Client: The target is a MalT-like TPR region domain-containing protein from a Pirellulaceae bacterium: MADAPFDLLRAQRWFAVECNNAAWELLEKPNRTADETERMLHSAHASVHHWLAVGNELNRLRGMVLLANVYAGEGLSEGAVRYAELALALSEAAGEAQSPFDRATTLAAASRAYSLSGERENAQRFRALARQSAEKLEADDRPVFDQLCPSV
The starting nanobody is: DVQLQESGGGSVQAGGSLTLSCTASGLDYGPYFSGWYRQAPGKERELIATITAFGRTNYKDSVQGRFIITRDNTGDNTKSTVTLQMNRLKPEDTAVYYCNTFDMNEGKSTWGQGTRVTVSS

Predicted starting complex, target first:
């Protein structure tokens, strides 16, 4: 056990959340500078790093969705596909433990990643699945999904 | 637990203005999305304006140009205030207005209790 002079578990959760939010902010910024791109990628990976240490499987799922989206946002198709496929595996394993929002955003990330990599059949398949999952969203969540996943 | 307190509702004649406020407390960190919804009698709740933690806004077409959402990001991270300035109000804006936050890390919405806005012709 570490002898940190602070609550290590709480600190890791705090950084997991703060880095997640910083990465999403930078992802939504148009025309990122090179420094902003590096901070976005580092923040996304730092968030996942902390979730791998202290998070549950849903935290890990949401982290993989974040990574898929930040790589896709930079046109880095191999990374986007890597993390979208990890997210798909976690989403399948989670079954009913995940929310409809989790499922819809995972499928949207996969569609985006496959579109970027030129895998047209997979991109279309996952877009259709994301649209079907989005129909199950509560009215509260649908506008947030539409804002995060506008190409679906 | 995060708690939201709305204020600023009331009655006004068409063409008038109102300012709604929503104060979030119990925050460990700032919510990524905050927004205003409204529900007219017999209708579904609809999202009308959002603001992100960093100030990016979106509006439903029916309020674009008349409503302005802002966030006060000064001071202590344990409280956040989101404001909806409603101008050139119309009778069809009559509704109960709710503020909402969405926490992407928890996948969870938090709602205020609602504040009634009545716009008479």
């Amino acid at each position: 056990m570490a002898d940190a002079p602070f609550d290590l578990l709480r600190a890791q959760r705090w950084f997991a959340v703060e880095c997640n939010n910083a990465a999403w902010e930078l992802l939504e910024k148009p025309n990122r500078t090179a420094d902003e791109t590096e901070r976005m990628l580092h923040s996304a990976h730092a968030s996942v790093h902390h979730w791998l240490a202290v998070g549950n499987e849903l935290n890990r799922l949401r982290g993989m969705v974040l990574l898929a989206n930040v790589y896709a946002g930079e046109g880095l198709s191999e990374g986007a596909v890597r993390y979208a496929e990890l997210a798909l595996a976690l989403s399948e394993a989670a079954g009913e433990a995940q929310s409809p929002f989790d499922r819809a955003t995972t499928l949207a990330a996969a569609s985006r990643a496959y579109s970027l990599s030129g895998e047209r059949e997979n991109a279309q398949r996952f877009r259709a699945l994301a649209r079907q999952s989005a129909e199950k969203l509560e009215a509260d969540d649908r506008p947030v999904f539409d804002q995060l996943c506008p190409s679906v | 637990d995060v708690q939201l307190q709305e204020s600023g509702g009331g009655s006004v004649q068409a063409g008038g203005s109102l300012t709604l406020s929503c104060t979030a407390s119990g925050l460990d960190y700032g919510p990524y999305f905050s927004g205003w919804y409204r529900q007219a009698p017999g209708k579904e709740r609809e999202l009308i304006a959002t603001i992100t933690a960093f100030g990016r806004t979106n509006y439903k077409d029916s309020v674009q140009g008349r409503f302005i959402i802002t966030r006060d990001n000064t001071g202590d991270n344990t409280k956040s205030t989101v404001t909806l300035q409603m101008n050139r109000l119309k009778p069809e804006d009559t509704a109960v207005y709710y503020c909402n936050t969405f926490d992407m890390n928890e996948g969870k919405s938090t709602w205020g209790q609602g504040t009634r806005v009545t716009v008479s012709s």
How does it sit?

Consultant: It has no well-defined position on the target. All structures and binding effects here are computed, not measured, and may be mistaken. Numbering runs sequentially along each chain, without an antibody scheme. Each mutant is compared with the reference, the best design so far, beginning with this one.

Client: What does T50→S + R56→H + N105→H do to the nanobody?

Consultant: These CDR2 and CDR3 residues have no reliable partners to begin with. The modelled interaction gets weaker, and the mutant is also unplaced, so contacts cannot explain why.

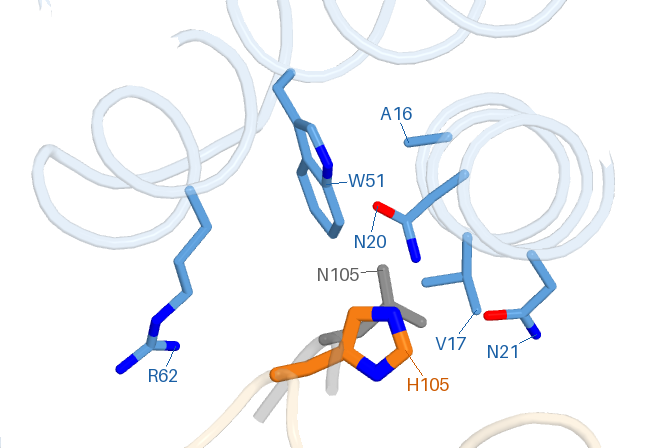
N105→H beside target V17, N20, N21 and W51, with the old side chain gray, the new one orange and target residues blue. Throughout, dashed lines are the polar contacts of just the one model drawn; the text goes by what most predictions agree on, which may be fewer bonds.

Client: And Y29→H + F102→L + G107→K?

Consultant: Y29 is in CDR1 and the others in CDR3, all without established contacts. The result is a weaker modelled interaction, with no settled pose to suggest a cause.

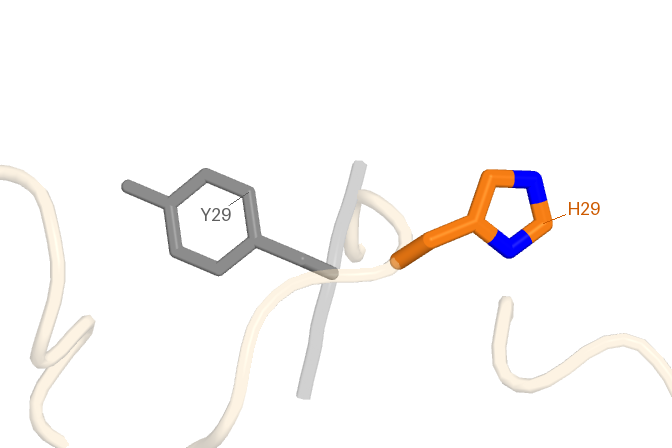
Y29→H, with the old binder laid onto the new pose and no target residue near enough to draw.

Client: What about Y32→H + R56→F + N58→S?

Consultant: These CDR1 and CDR2 positions likewise have no known partners. The modelled interaction weakens and the placement stays uncertain, so the starting design remains the reference.

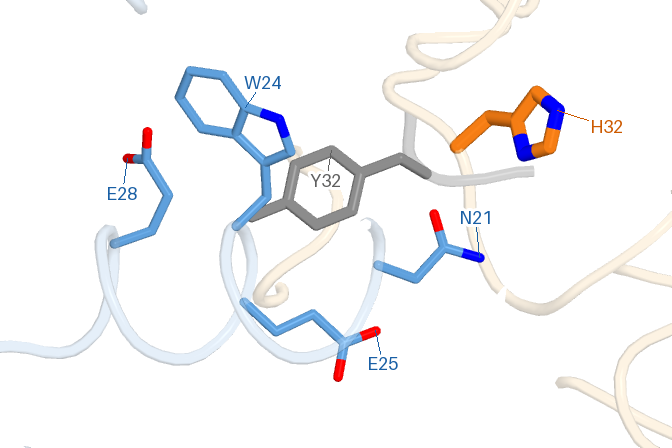
Y32→H beside target N21, W24, E25 and E28.

Client: How does T50→Y + F54→W + M104→R fare?

Consultant: T50 and F54 in CDR2 and M104 in CDR3 have no dependable contacts. The modelled interaction gets much stronger, and a clear pose appears. W54 lies against target A22, E25 and L26, with a backbone hydrogen bond to E25. R104 rests on target W24 and forms a salt bridge with E28, while Y50 only grazes target Q147. A broader ring and a positive charge plausibly suit this partly nonpolar, partly acidic helix, though their shares cannot be separated. All three mutations enter the reference.

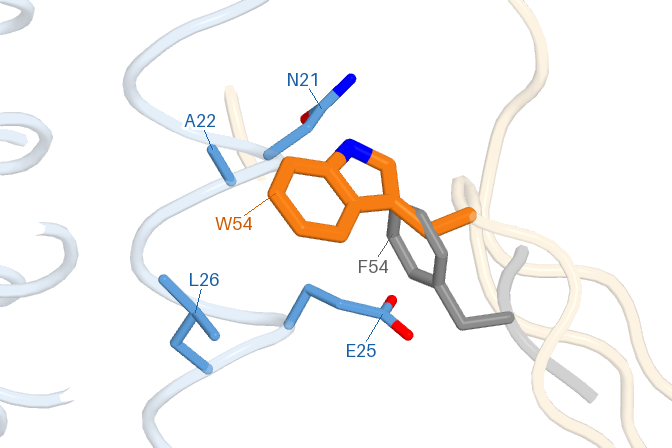
F54→W beside target N21, A22, E25 and L26.

Client: What happens with Y29→N + E106→F + G107→L?

Consultant: Y29 packs against target R13, W14 and V17. In CDR3, E106 has a salt bridge and a backbone hydrogen bond with target R62, and G107 brushes target R62, S99, F101 and D102. The modelled interaction becomes far weaker, and the pose dissolves. Lost ring packing, lost charge pairing or crowding at the former glycine could each contribute.

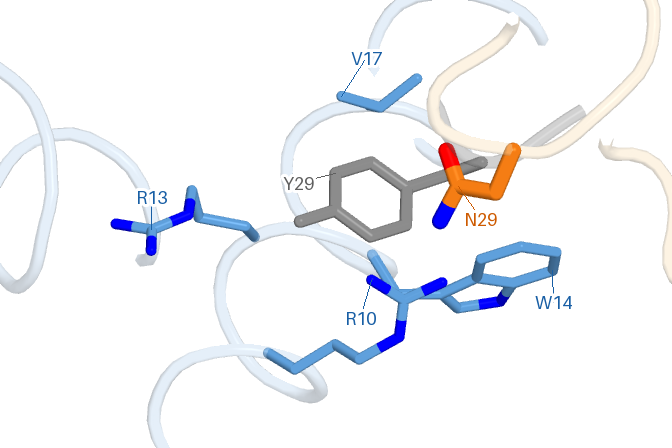
Y29→N overlaid on the reference pose, beside target R10, R13, W14 and V17.

Client: And Y50→T + W54→F + R104→Q?

Consultant: Y50 skims target Q147, W54 covers A22, E25 and L26, and R104 engages W24 and E28. A much weaker modelled interaction follows, without a reliable pose. This is the starting sequence except for glutamine at 104, which apparently cannot stand in for the removed side chains.

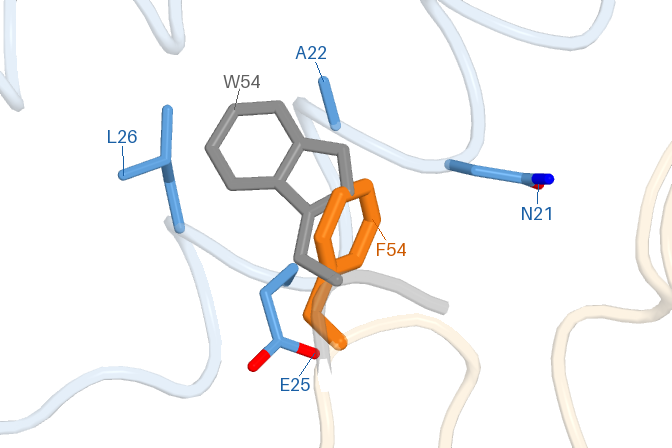
W54→F beside target N21, A22, E25 and L26.

Client: What of G30→Q + R56→K + E106→S?

Consultant: G30 has no steady partner. R56 pairs with target E25 and leans on target K29, and E106 pairs with R62. The modelled interaction weakens sharply, although a pose survives. Q30 grazes target N21, K56 pairs with E28 instead, and S106 keeps only the backbone bond to R62. Binder Y32, W54 and N105 gain contacts with target W24, N21 and N59 respectively, but W54 loses L26 and its bond to E25. Those gains seem not to repay the disrupted charge pairs and tryptophan packing.

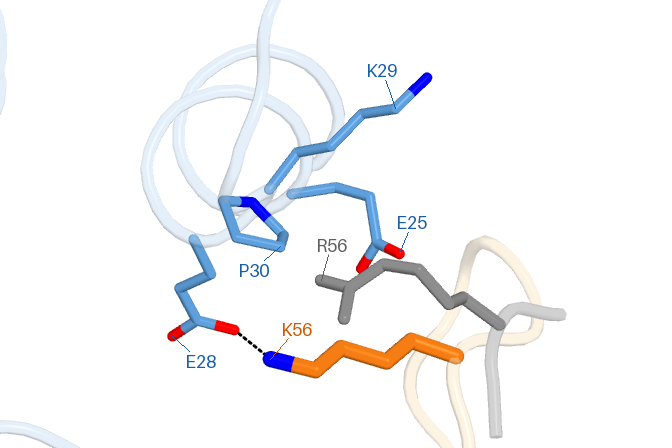
R56→K beside target E25, E28, K29 and P30.

Client: How about D28→Q + Y29→F + R104→V?

Consultant: Binder D28 holds nothing steadily, Y29 lies on target R13, W14 and V17, and R104 meets W24 and E28. Here the modelled interaction is far weaker, with no dependable placement. Phenylalanine keeps the ring at 29, so I suspect valine, which lacks arginine's reach and charge, but it is not tested alone.

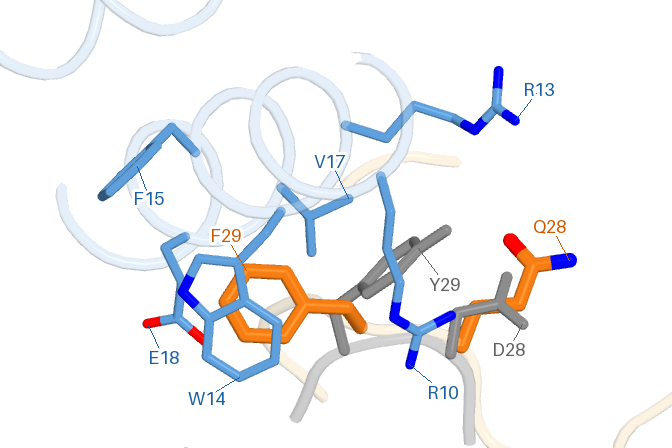
Y29→F + D28→Q overlaid on the reference pose, near target R13, W14, V17 and E18.

Client: And P31→L + W54→F + R56→K?

Consultant: P31 just reaches target N21, W54 covers A22, E25 and L26, and R56 pairs with E25. The modelled interaction gets weaker, but the binder stays placed. L31 still only brushes N21. F54 packs on N21, A22 and E25, without L26 or the backbone bond, and K56 loses the salt bridge, merely skimming target E25, E28 and P30. The smaller ring and the lysine probably grip this helix less well.

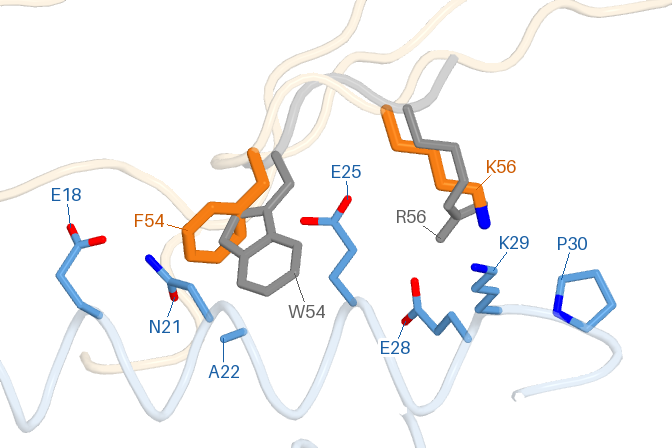
W54→F + R56→K near target N21, A22, E25, E28 and K29.

Client: What does W54→F + R56→K + R104→Q give?

Consultant: In the reference, these residues hold the target stretch from A22 to K29, with salt bridges to E25 and E28. The modelled interaction weakens greatly and the pose is lost. The previous mutant shares the first two mutations and stays placed, which points to R104, although the two also differ at position 31.

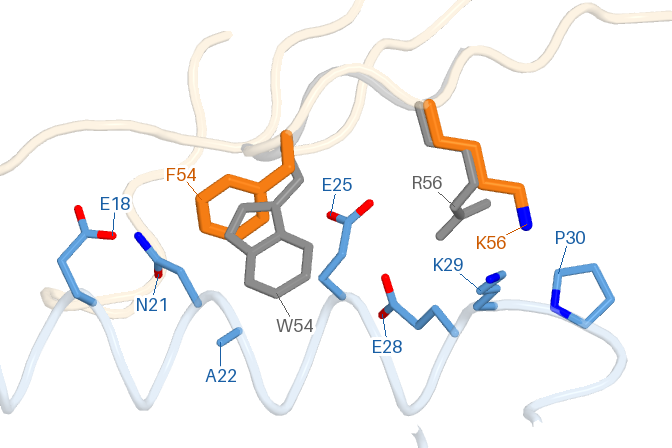
W54→F + R56→K overlaid on the reference pose, near target A22, E25, E28 and K29.

Client: And Y29→N + F102→K + S109→T?

Consultant: Y29 sits on target R13, W14 and V17. In CDR3, F102 packs against target F101, V144 and L148, while S109 touches F101 and hydrogen-bonds to target D141. The modelled interaction comes out much weaker, leaving no clear pose. Lysine likely suits that nonpolar patch poorly, and asparagine again removes the ring at 29.

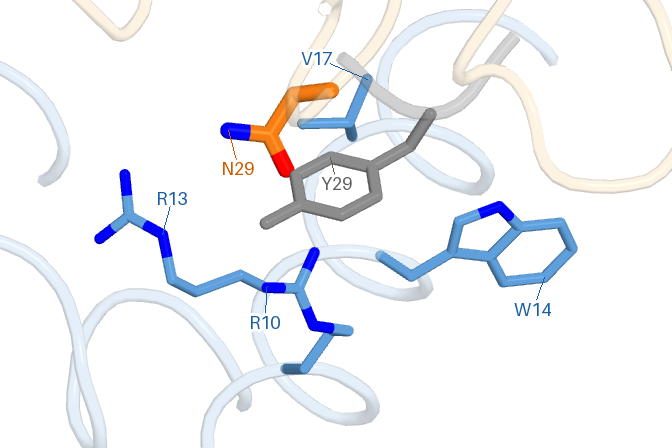
Y29→N beside target R10, R13, W14 and V17.

Client: What about F33→L + Y50→T + S109→F?

Consultant: F33 in CDR1 and Y50 both make only glancing contact with target Q147, and S109 meets F101 and D141. The modelled interaction becomes much stronger. L33 packs on target Q147 and L148, and T50 both packs on and hydrogen-bonds to Q147. F109 gives up serine's hydrogen bond but covers target F101, D141 and V144, the last of which binder F102 releases. Binder Y32 now packs on target N21 and W24, bonding to the W24 backbone. Smaller residues at 33 and 50 may allow closer seating while the new ring covers nonpolar surface. The three mutations join the reference together.

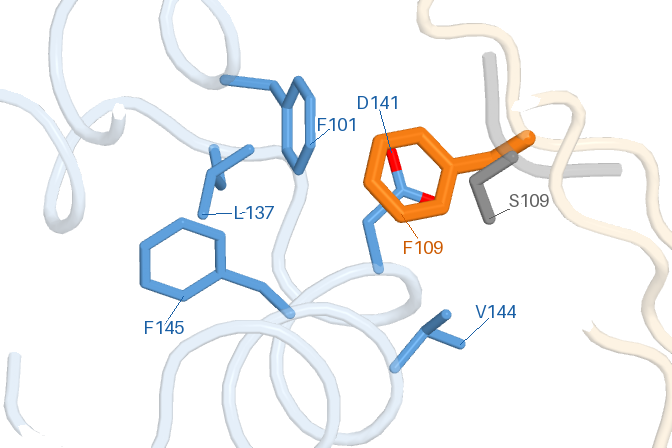
S109→F beside target F101, L137, D141, V144 and F145.

Client: How does Y32→R + L33→H + T50→Q do?

Consultant: Y32 packs on target N21, W24, E28 and L148, hydrogen-bonding to E28 and the backbone of W24 and E25. L33 and T50 hold Q147, and L33 also touches L148. A far weaker modelled interaction results, with no settled pose. Arginine could in principle pair with E28, but this area seems to need the original shapes more than extra polar groups.

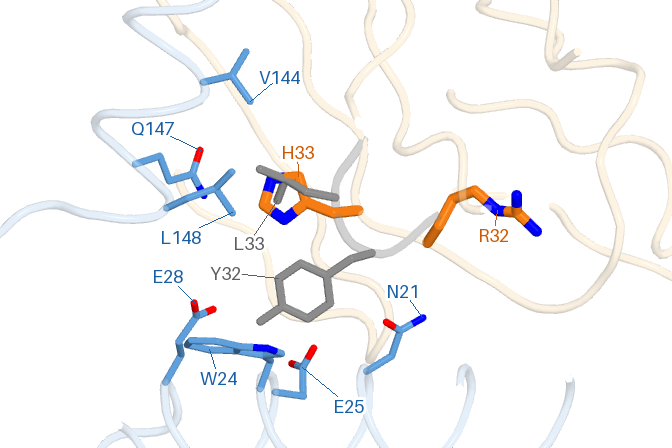
Y32→R + L33→H overlaid on the reference pose, near target W24, E28, Q147 and L148.

Client: And W54→F + N58→T + N105→W?

Consultant: W54 covers target A22, E25 and L26, and N58 brushes Q147. N105 nestles against target V17, N20 and W51, with hydrogen bonds to N20 and N21 and backbone bonds to N59 and R62. The modelled interaction gets much weaker, and the placement becomes unreliable. Tryptophan is probably too bulky for asparagine's niche, though the smaller ring at 54 may contribute.

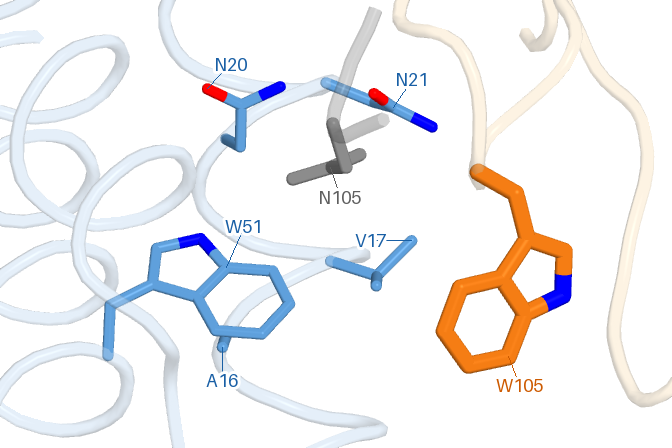
N105→W overlaid on the reference pose, beside target V17, N20, N21 and W51.

Client: What happens with L33→R + R104→S + E106→Y?

Consultant: L33 rests on target Q147 and L148. In this reference, R104 packs on W24 and E106 bonds to N59 and R62, neither through a salt bridge. The modelled interaction weakens by a wide margin, and no firm pose remains. Placing a charge against L148, uncovering W24 and disturbing the bond to N59 are all plausible costs.

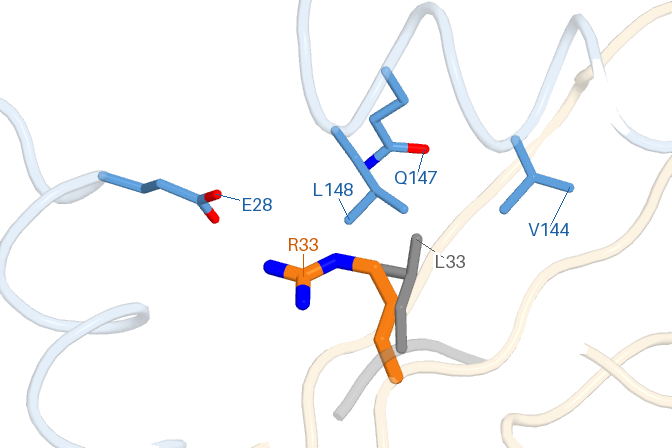
L33→R overlaid on the reference pose, beside target E28, V144, Q147 and L148.

Client: And A53→S + W54→F + N105→W?

Consultant: A53 in CDR2 grazes target E25, W54 lies across A22, E25 and L26, and N105 bonds to N20 and N21. The modelled interaction is much weaker, and the binder loses its defined position. W54→F + N105→W now fares poorly with two different companions, which implicates the pair without separating its members.

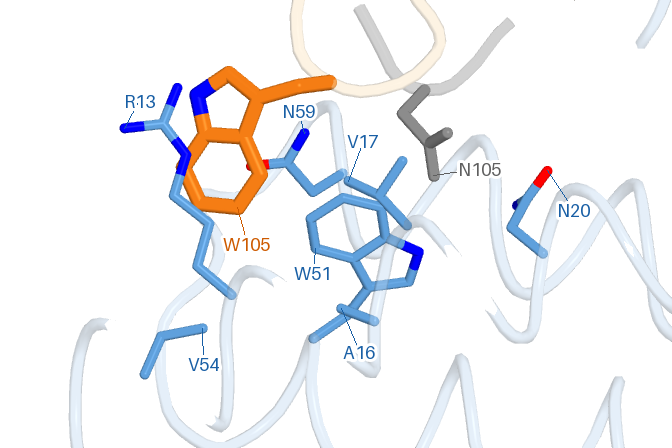
N105→W near target V17, N20, W51 and N59.

Client: What about R56→L + F102→I + N105→D?

Consultant: R56 forms salt bridges with target E25 and E28, F102 packs on target F101 and L148, and N105 bonds to N20 and N21. The modelled interaction turns far weaker, with no trustworthy pose. Leucine cannot pair with glutamates, and isoleucine has no aromatic face. Aspartate matches asparagine's size but lacks its side-chain hydrogen-bond donor. Any of these could matter.

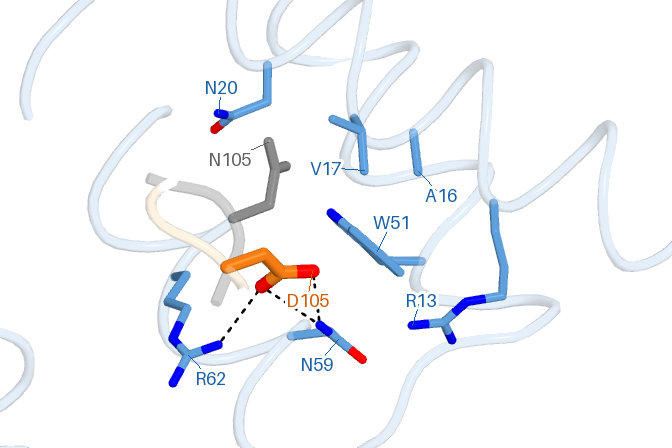
N105→D near target V17, N20, W51, N59 and R62.

Client: Which design comes out best?

Consultant: The one carrying F33→L + F54→W + M104→R + S109→F relative to the start, with position 50 back to threonine. Its modelled interaction is much stronger than the starting design's, and its pose is well defined.
Its sequence is: DVQLQESGGGSVQAGGSLTLSCTASGLDYGPYLSGWYRQAPGKERELIATITAWGRTNYKDSVQGRFIITRDNTGDNTKSTVTLQMNRLKPEDTAVYYCNTFDRNEGKFTWGQGTRVTVSS

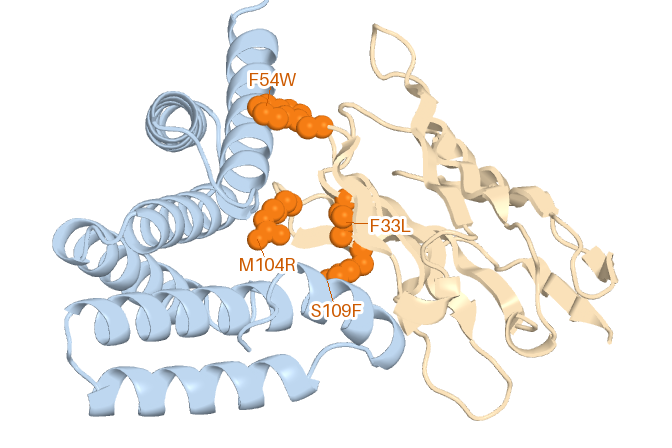
The final complex, with the target pale blue, the binder pale orange and side chains that differ from the start as orange spheres.

Client: So what does this target want from a binder?

Consultant: The predictions favor coverage of two helical patches, although mutations always come in groups, so individual preferences are inferences. Along target V17 to E28, they favor binder aromatics at 29, 32 and 54, with tryptophan at 54 reaching L26. They also favor arginine at 56 for target E25 and E28, and arginine at 104 against W24. Binder N105 fits a niche by target N20 and N21, with E106 bonding to nearby N59 and R62.

Around target F101 and D140 to L148, they favor binder phenylalanines at 102 and 109, leucine at 33 and a small hydrogen-bonding threonine at 50. The binder's framework helps here: Y37 packs on target P143 and V144, L47 on Q147, R45 pairs with D140, and W111 bonds to D141.

The predictions disfavor combinations that shrink the ring at 54, replace either arginine, put bulk or negative charge at 105, or bring charged side chains against the nonpolar surface around target L148.